Biochemist: The target is a bacterial nucleotidyltransferase domain-containing protein.

Target sequence: MPRAATPLGEKDFLRGPDSSVPRGSVPIEDVYRQIAEFAREAGARRVILFGSRARGTNRPKSDIDLAIEGCPDFYALYDRLQDELWSLLELDIVNLDGHVSDELRREIARDGKVLYESEDA

Starting minibinder: SPAKAYARITLELKSQILELYPERREEIEEYVEKVLKEAKKKFPKGPGREVLRFMKRELKKLFRELKQ

A model of the two together, with the target as the first chain:
């Protein structure tokens, strides 16, 4: 059974281009919520933000660094993130179920902030 | 309507780049107009999921160039 009826990823996670008035830049928190919703729909176990944004040392133009764990079809989620996320920022996406260096695993463990985790965890 | 939907997508994507690179407005507007014209040729029935993917991919190319 999923968490409470109104989970963290509310249905307005991303309002996309259906607004009649342009909104300037999309707040990064809305982008993170969209990432979480895509991860949930793909059946991923966990998605972790790492790198400068997780450390709080990023600039507005910085990439979004994501580590994905336990995704049944990693490349489907990867493609959806690249194509449908409502952000033009670059995504650097790592599959934790693949070959990942010890150094990178330590960085993710040290700095990582969980954007999404399935309740089956 | 298709024309209104194209205008909305274009303004939203253009705004994301312009907020980060306001000093490059002329270059951004020229590129966005080119992408919009090509999108209308490729998808004359109006914007759908494929148009968003197309325009986003083309505008990410501009974004990468501006970052260097």
């Amino acid at each position: 059974m999923p968490r409470a009826a109104t989970p963290l990823g509310e249905k307005d996670f991303l309002r996309g281009p259906d607004s009649s008035v342009p909104r300037g830049s999309v707040p990064i928190e809305d982008v993170y919520r969209q990432i979480a919703e895509f991860a949930r729909e793909a059946g991923a176990r966990r998605v972790i933000l790492f790198g400068s944004r997780a450390r709080g040392t990023n600039r507005p133009k910085s990439d979004i660094d994501l580590a994905i764990e336990g995704c049944p079809d990693f490349y489907a989620l990867y493609d959806r993130l690249q194509d449908e996320l409502w952000s033009l920022l670059e995504l650097d996406i790592v599959n934790l179920d693949g070959h990942v260096s010890d150094e990178l695993r330590r960085e993710i463990a040290r700095d990582g902030k969980v954007l999404y985790e399935s309740e089956d965890a | 309507s298709p024309a209104k939907a194209y205008a909305r997508i274009t303004l939203e994507l253009k705004s994301q780049i312009l907020e980060l690179y306001p000093e490059r407005r002329e270059e951004i507007e020229e590129y966005v107009e080119k992408v919009l014209k090509e999108a209308k040729k490729k998808f004359p029935k109006g914007p759908g999921r494929e148009v968003l993917r197309f325009m986003k991919r083309e505008l990410k190319k501009l974004f990468r160039e501006l970052k260097q």

All structures and binding outcomes here are predicted rather than measured.

With this binder as the template, what do Q16S and K56Q do?

Structural biologist: The predicted effect is negative. In the template, Gln16 on helix 1 hydrogen-bonds to the backbone of target Leu88, and Lys56 on helix 3 to that of target Gln82 and Leu85. Shorter side chains may not reach, but the variant cannot be placed reliably.

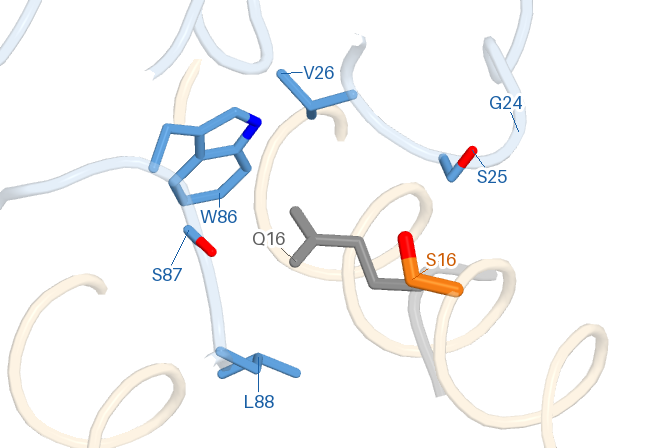
Q16S is overlaid on the template's pose near target Ser87 and Leu88, with the old side chain gray, the new orange and target residues blue. Here and below, any dashes link polar atoms that lie close in one sampled model; only those that persist from model to model count as bonds in the text.

Biochemist: What about I9L with K60I?

Structural biologist: That pair is inferior by the score. Binder Ile9 has no stable contact, whereas Lys60 hydrogen-bonds to target Gln82 and rests against Leu88. An isoleucine side chain cannot make that bond, a plausible cost, although the variant's position is uncertain.

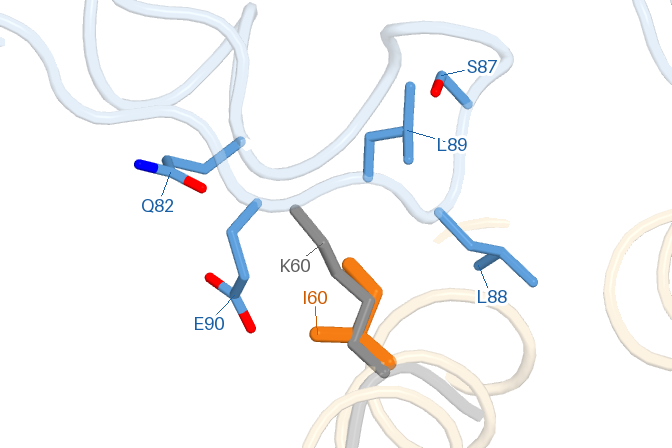
K60I is overlaid on the template's pose near target Gln82 and Leu88.

Biochemist: And L11Y with I17L, both on helix 1?

Structural biologist: The modelled interface improves greatly, and this becomes the template. Binder Tyr11 reaches target Arg23, where Leu11 had no steady partner, while Leu17 keeps isoleucine's contact with target Leu88. The binder shifts, and its Gln16 gains a hydrogen bond to target Ser87. The larger ring may help anchor the helix, but neither edit is tested alone.

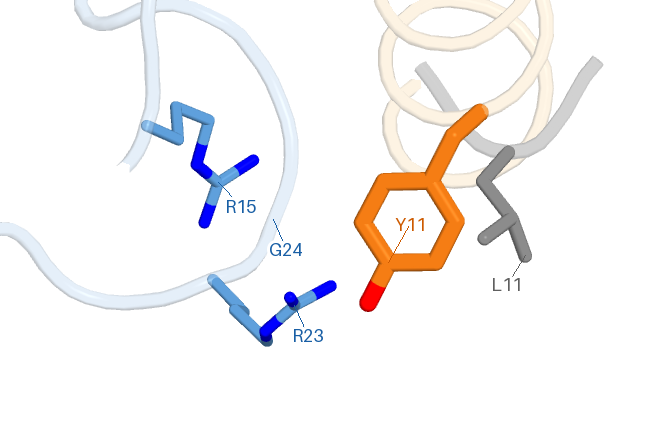
L11Y appears near target Arg23 and Gly24, with the old binder overlaid on the new pose.

Biochemist: How do K4M and K56L fare?

Structural biologist: The variant is far less likely to bind, by the model. Binder position 4 has no regular partner either way. Lys56 bonds to the backbone of target Leu81, Gln82 and Leu85; leucine merely leans on target Glu84, and the pose moves. An amine probably suits the exposed carbonyls at this helix end.

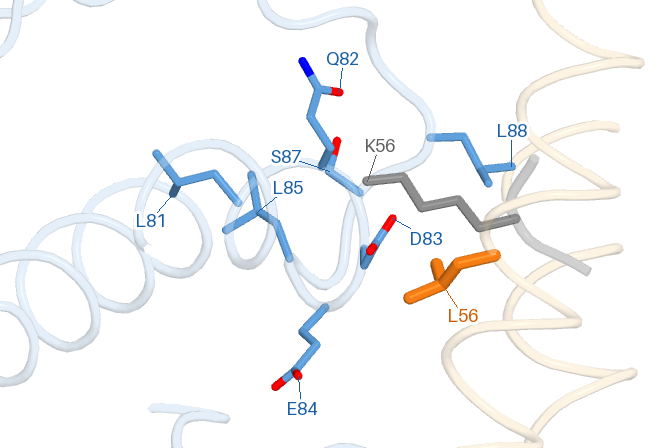
K56L is shown with target Leu81, Gln82, Glu84 and Leu85.

Biochemist: What happens with K4E and Q16R?

Structural biologist: The predicted effect is strongly negative, leaving no dependable placement. Binder Gln16 fits against target Ser25 and bonds to Ser87 and the Leu88 backbone. Arginine may be too long there, though the charge reversal at binder position 4 could contribute.

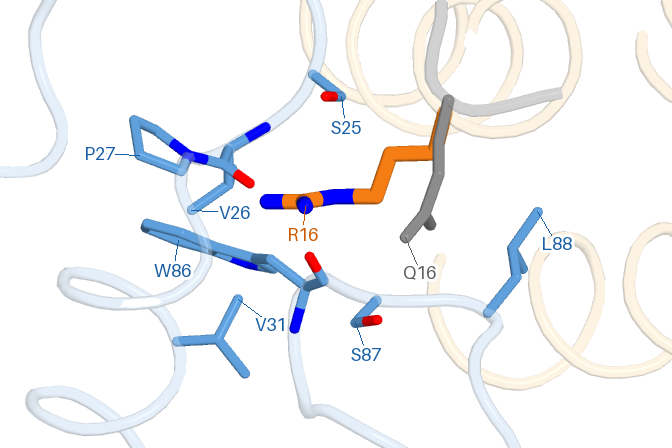
Q16R is overlaid on the template's pose near target Ser25, Ser87 and Leu88.

Biochemist: And the trial of L17Y and F63L?

Structural biologist: It is far inferior by the score. Binder Leu17 and Phe63 normally cover target Leu88, with Phe63 also meeting Leu89. Resizing both may spoil this hydrophobic fit, but the new contacts are unresolved.

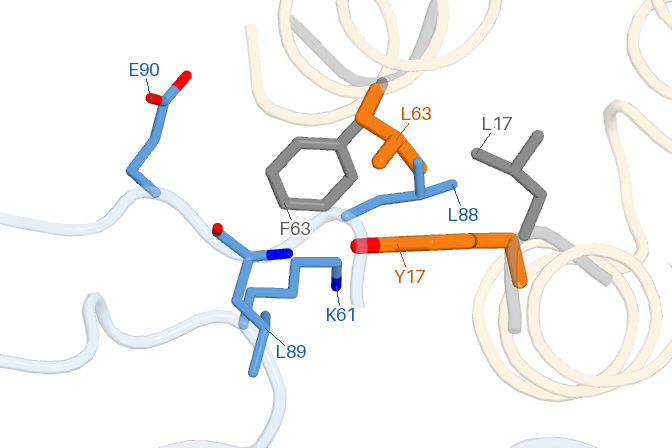
L17Y and F63L are overlaid on the template's pose near target Leu88 and Leu89.

Biochemist: What about L17K and F63W at those same positions?

Structural biologist: The modelled interface deteriorates sharply, with no trustworthy pose. Lysine would bring charge beside target Leu88, and tryptophan could crowd both target leucines. Either might be responsible.

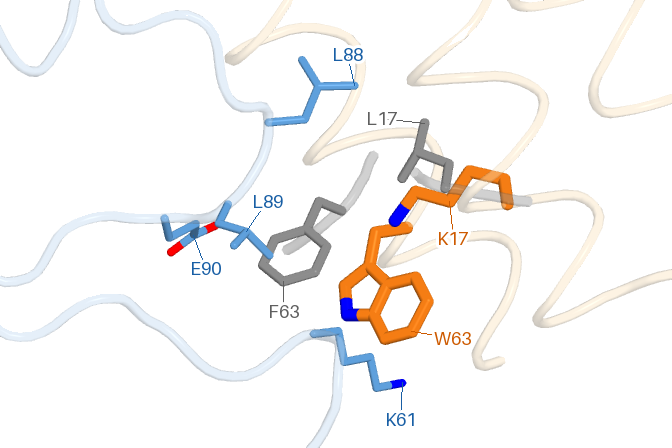
L17K and F63W are shown with target Leu88 and Leu89.

Biochemist: What follows from L13K with E19N?

Structural biologist: Binding becomes much less likely, by the model, and the arrangement is uncertain. Binder Leu13 lies against target Trp86, Ser87 and Leu88, while binder Glu19 hydrogen-bonds to target Ser25. The edits may bury a charge and pull a polar group out of reach.

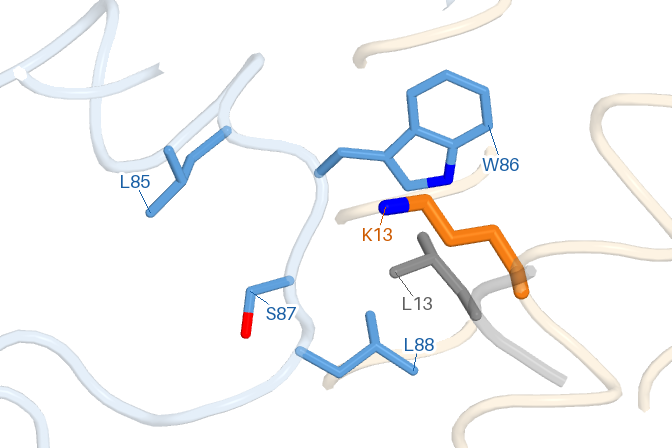
L13K is shown with target Trp86, Ser87 and Leu88.

Biochemist: How about E12V and Q16E?

Structural biologist: The predicted effect is positive, giving a new template. Binder Val12 meets target Trp86, whereas Glu12 touched Val26. Binder Glu16 preserves glutamine's hydrogen bonds and adds packing against target Leu88. Valine plausibly suits the aromatic surface while glutamate retains the necessary reach, but their contributions cannot be separated.

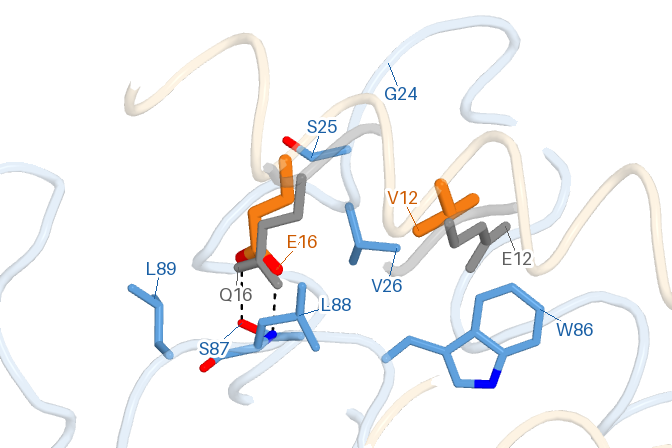
E12V and Q16E are shown with target Val26, Trp86, Ser87 and Leu88.

Biochemist: What do R8K and F63L do?

Structural biologist: The predicted effect is neutral, so the template stays. Binder Lys8 keeps arginine's contacts with target Trp86 and the Arg15 backbone, while binder position 63 switches from target Leu89 to Leu88. This tolerance hints that L17Y was the earlier difficulty, although the template differed.

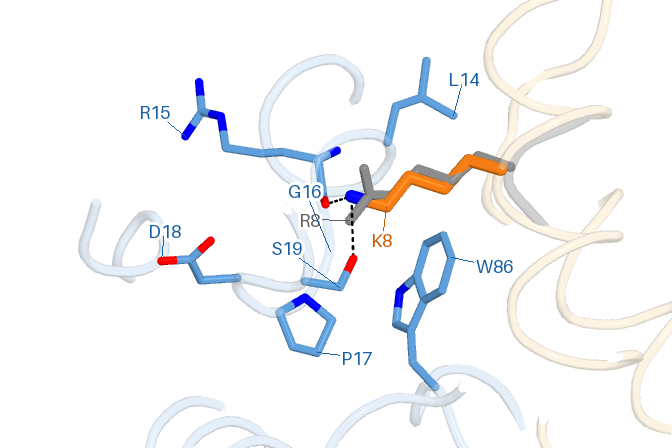
R8K is shown with target Arg15 and Trp86.

Biochemist: And V12Y with F63I?

Structural biologist: They are about level by the score, and are not kept. Binder Tyr12 touches target Ser25 and Val26 as well as Trp86, and Ile63 meets target Leu88 instead of Leu89. Salt bridges disappear elsewhere, perhaps offsetting the extra packing.

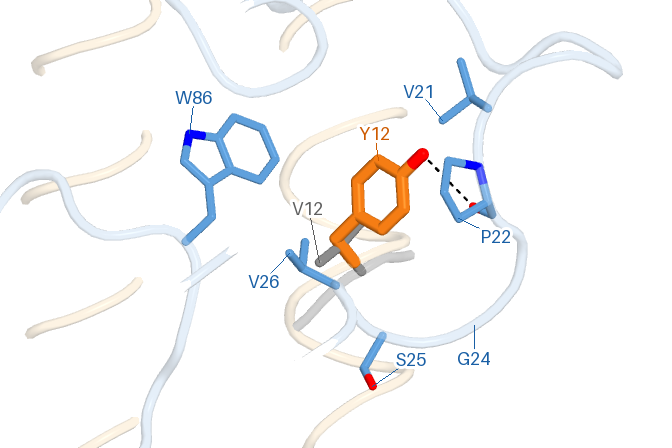
V12Y is shown with target Ser25, Val26 and Trp86.

Biochemist: What about R49E and L52K on helix 3?

Structural biologist: Binding is about as likely, by the model, and the template stands. Binder position 49 trades salt bridges with target Glu10 and Glu84 for a like charge near Glu84. Lys52 loses leucine's packing against target Phe13, Glu84 and Trp86. Binder Leu13 gains contacts, but the tolerance is not clearly explained.

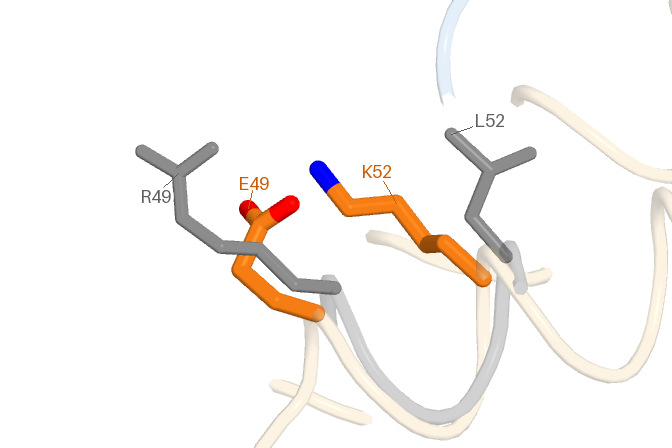
R49E and L52K are shown with the old binder overlaid on the new pose.

Biochemist: How does L13E with L52V turn out?

Structural biologist: The modelled interface deteriorates severely. Binder Glu13 puts a carboxylate where leucine met target Leu88, Val52 loses its predecessor's packing, and the binder shifts. Since losing contacts at position 52 was just tolerated, the charge at 13 is the likelier cause.

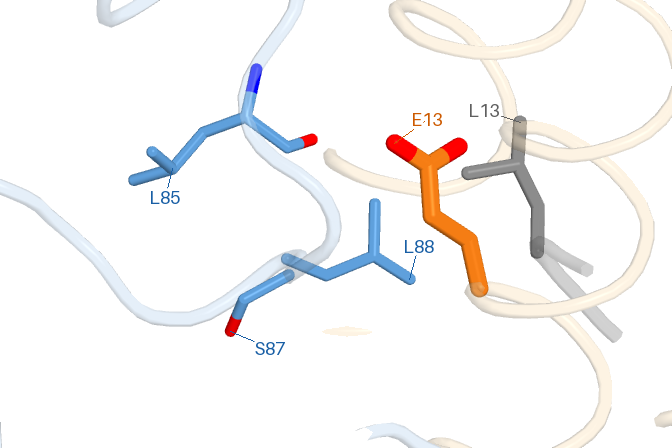
L13E appears near target Leu88, with the old binder overlaid on the new pose.

Biochemist: And Y21F with G48M?

Structural biologist: This variant is superior by the score and becomes the template. In the binder's loop, Phe21 lies against target Lys61 as tyrosine did. Binder Gly48 only grazed the target, and Met48 has no lasting contact. Binder Lys67 gains a bond to the target's Lys61 backbone, but the edited residues' contacts leave the gain unexplained.

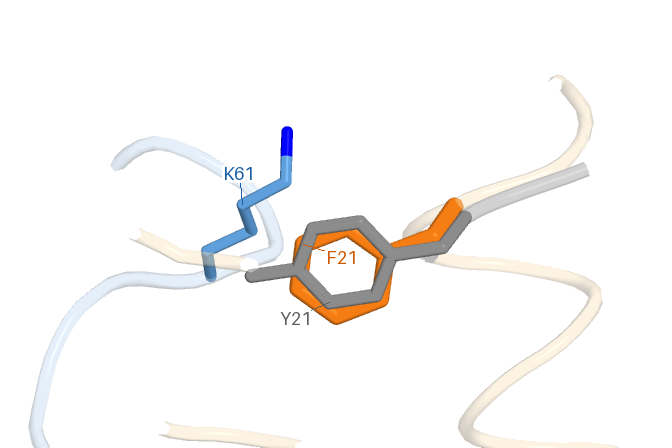
Y21F is shown with target Lys61.

Biochemist: What comes of R8Y and L52T?

Structural biologist: The predicted effect is negative. Binder Tyr8 retains contact with target Trp86 and adds Leu14. Thr52 only brushes the target, where leucine packed against its Glu84 and Trp86. Lysine was tolerated at 52 earlier, so lost packing alone is a doubtful explanation.

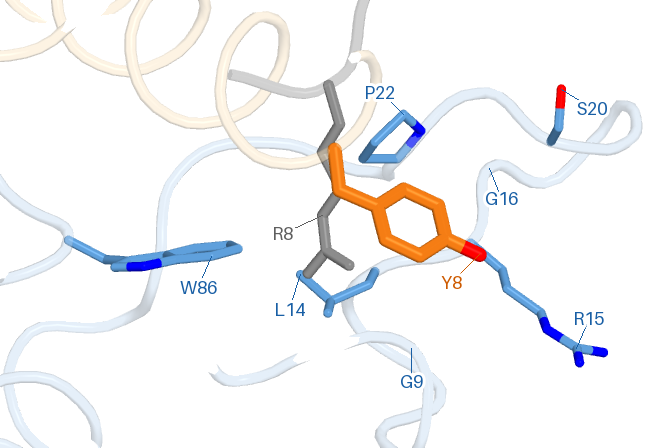
R8Y is shown with target Leu14 and Trp86.

Biochemist: What about Y11A with E16K?

Structural biologist: That design is far less likely to bind, by the model. Binder Ala11 loses tyrosine's packing and backbone bond at target Gly24. Lys16 still touches target Ser25 but forfeits the bonds to Ser87 and Leu88. Both losses probably loosen helix 1.

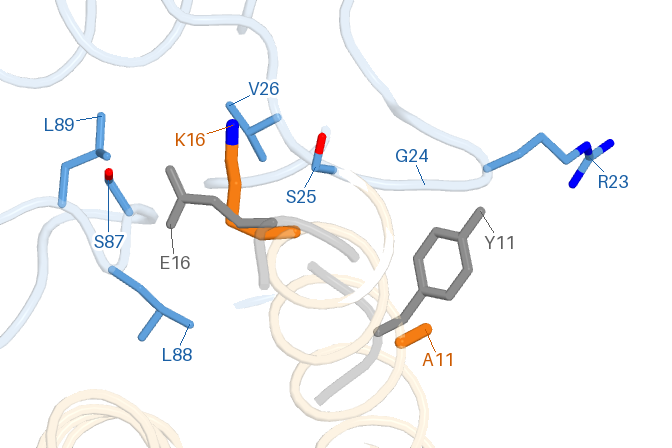
Y11A and E16K are shown with target Gly24, Ser25, Ser87 and Leu88.

Biochemist: Which design ranks highest overall?

Structural biologist: The one carrying L11Y, E12V, Q16E, I17L, Y21F and G48M. It is far superior to the start by the score, with a confidently predicted interface.

Final sequence: SPAKAYARITYVLKSELLELFPERREEIEEYVEKVLKEAKKKFPKGPMREVLRFMKRELKKLFRELKQ

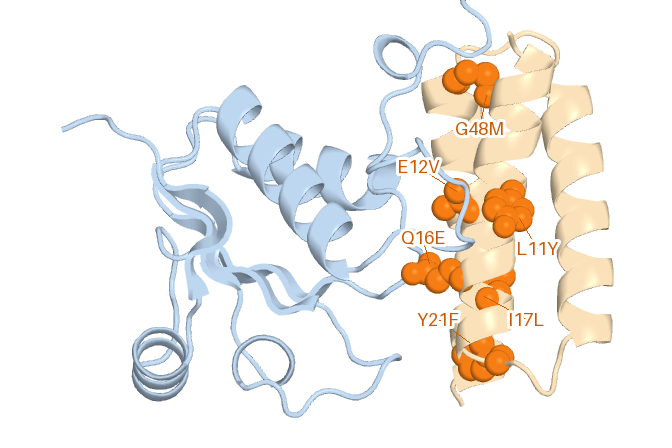
The final complex has the target pale blue, the binder pale orange and side chains that differ from the start as orange spheres.

Biochemist: So what does this target want from a binder?

Structural biologist: The predictions favor hydrophobic cover for the target's loop: binder Val12 against Trp86, binder Leu13, Leu17 and Leu59 around Leu88, and phenylalanine, leucine or isoleucine at binder position 63. They also favor hydrogen bonds to exposed target backbone, from glutamate or glutamine at 16, Lys56, Tyr11 and Glu19.

Because the edits come in pairs, the cautions are inferences: avoid charge at binder positions 13 and 17, a bulky ring at 17, short or positive side chains at 16, and losing the amine at 56.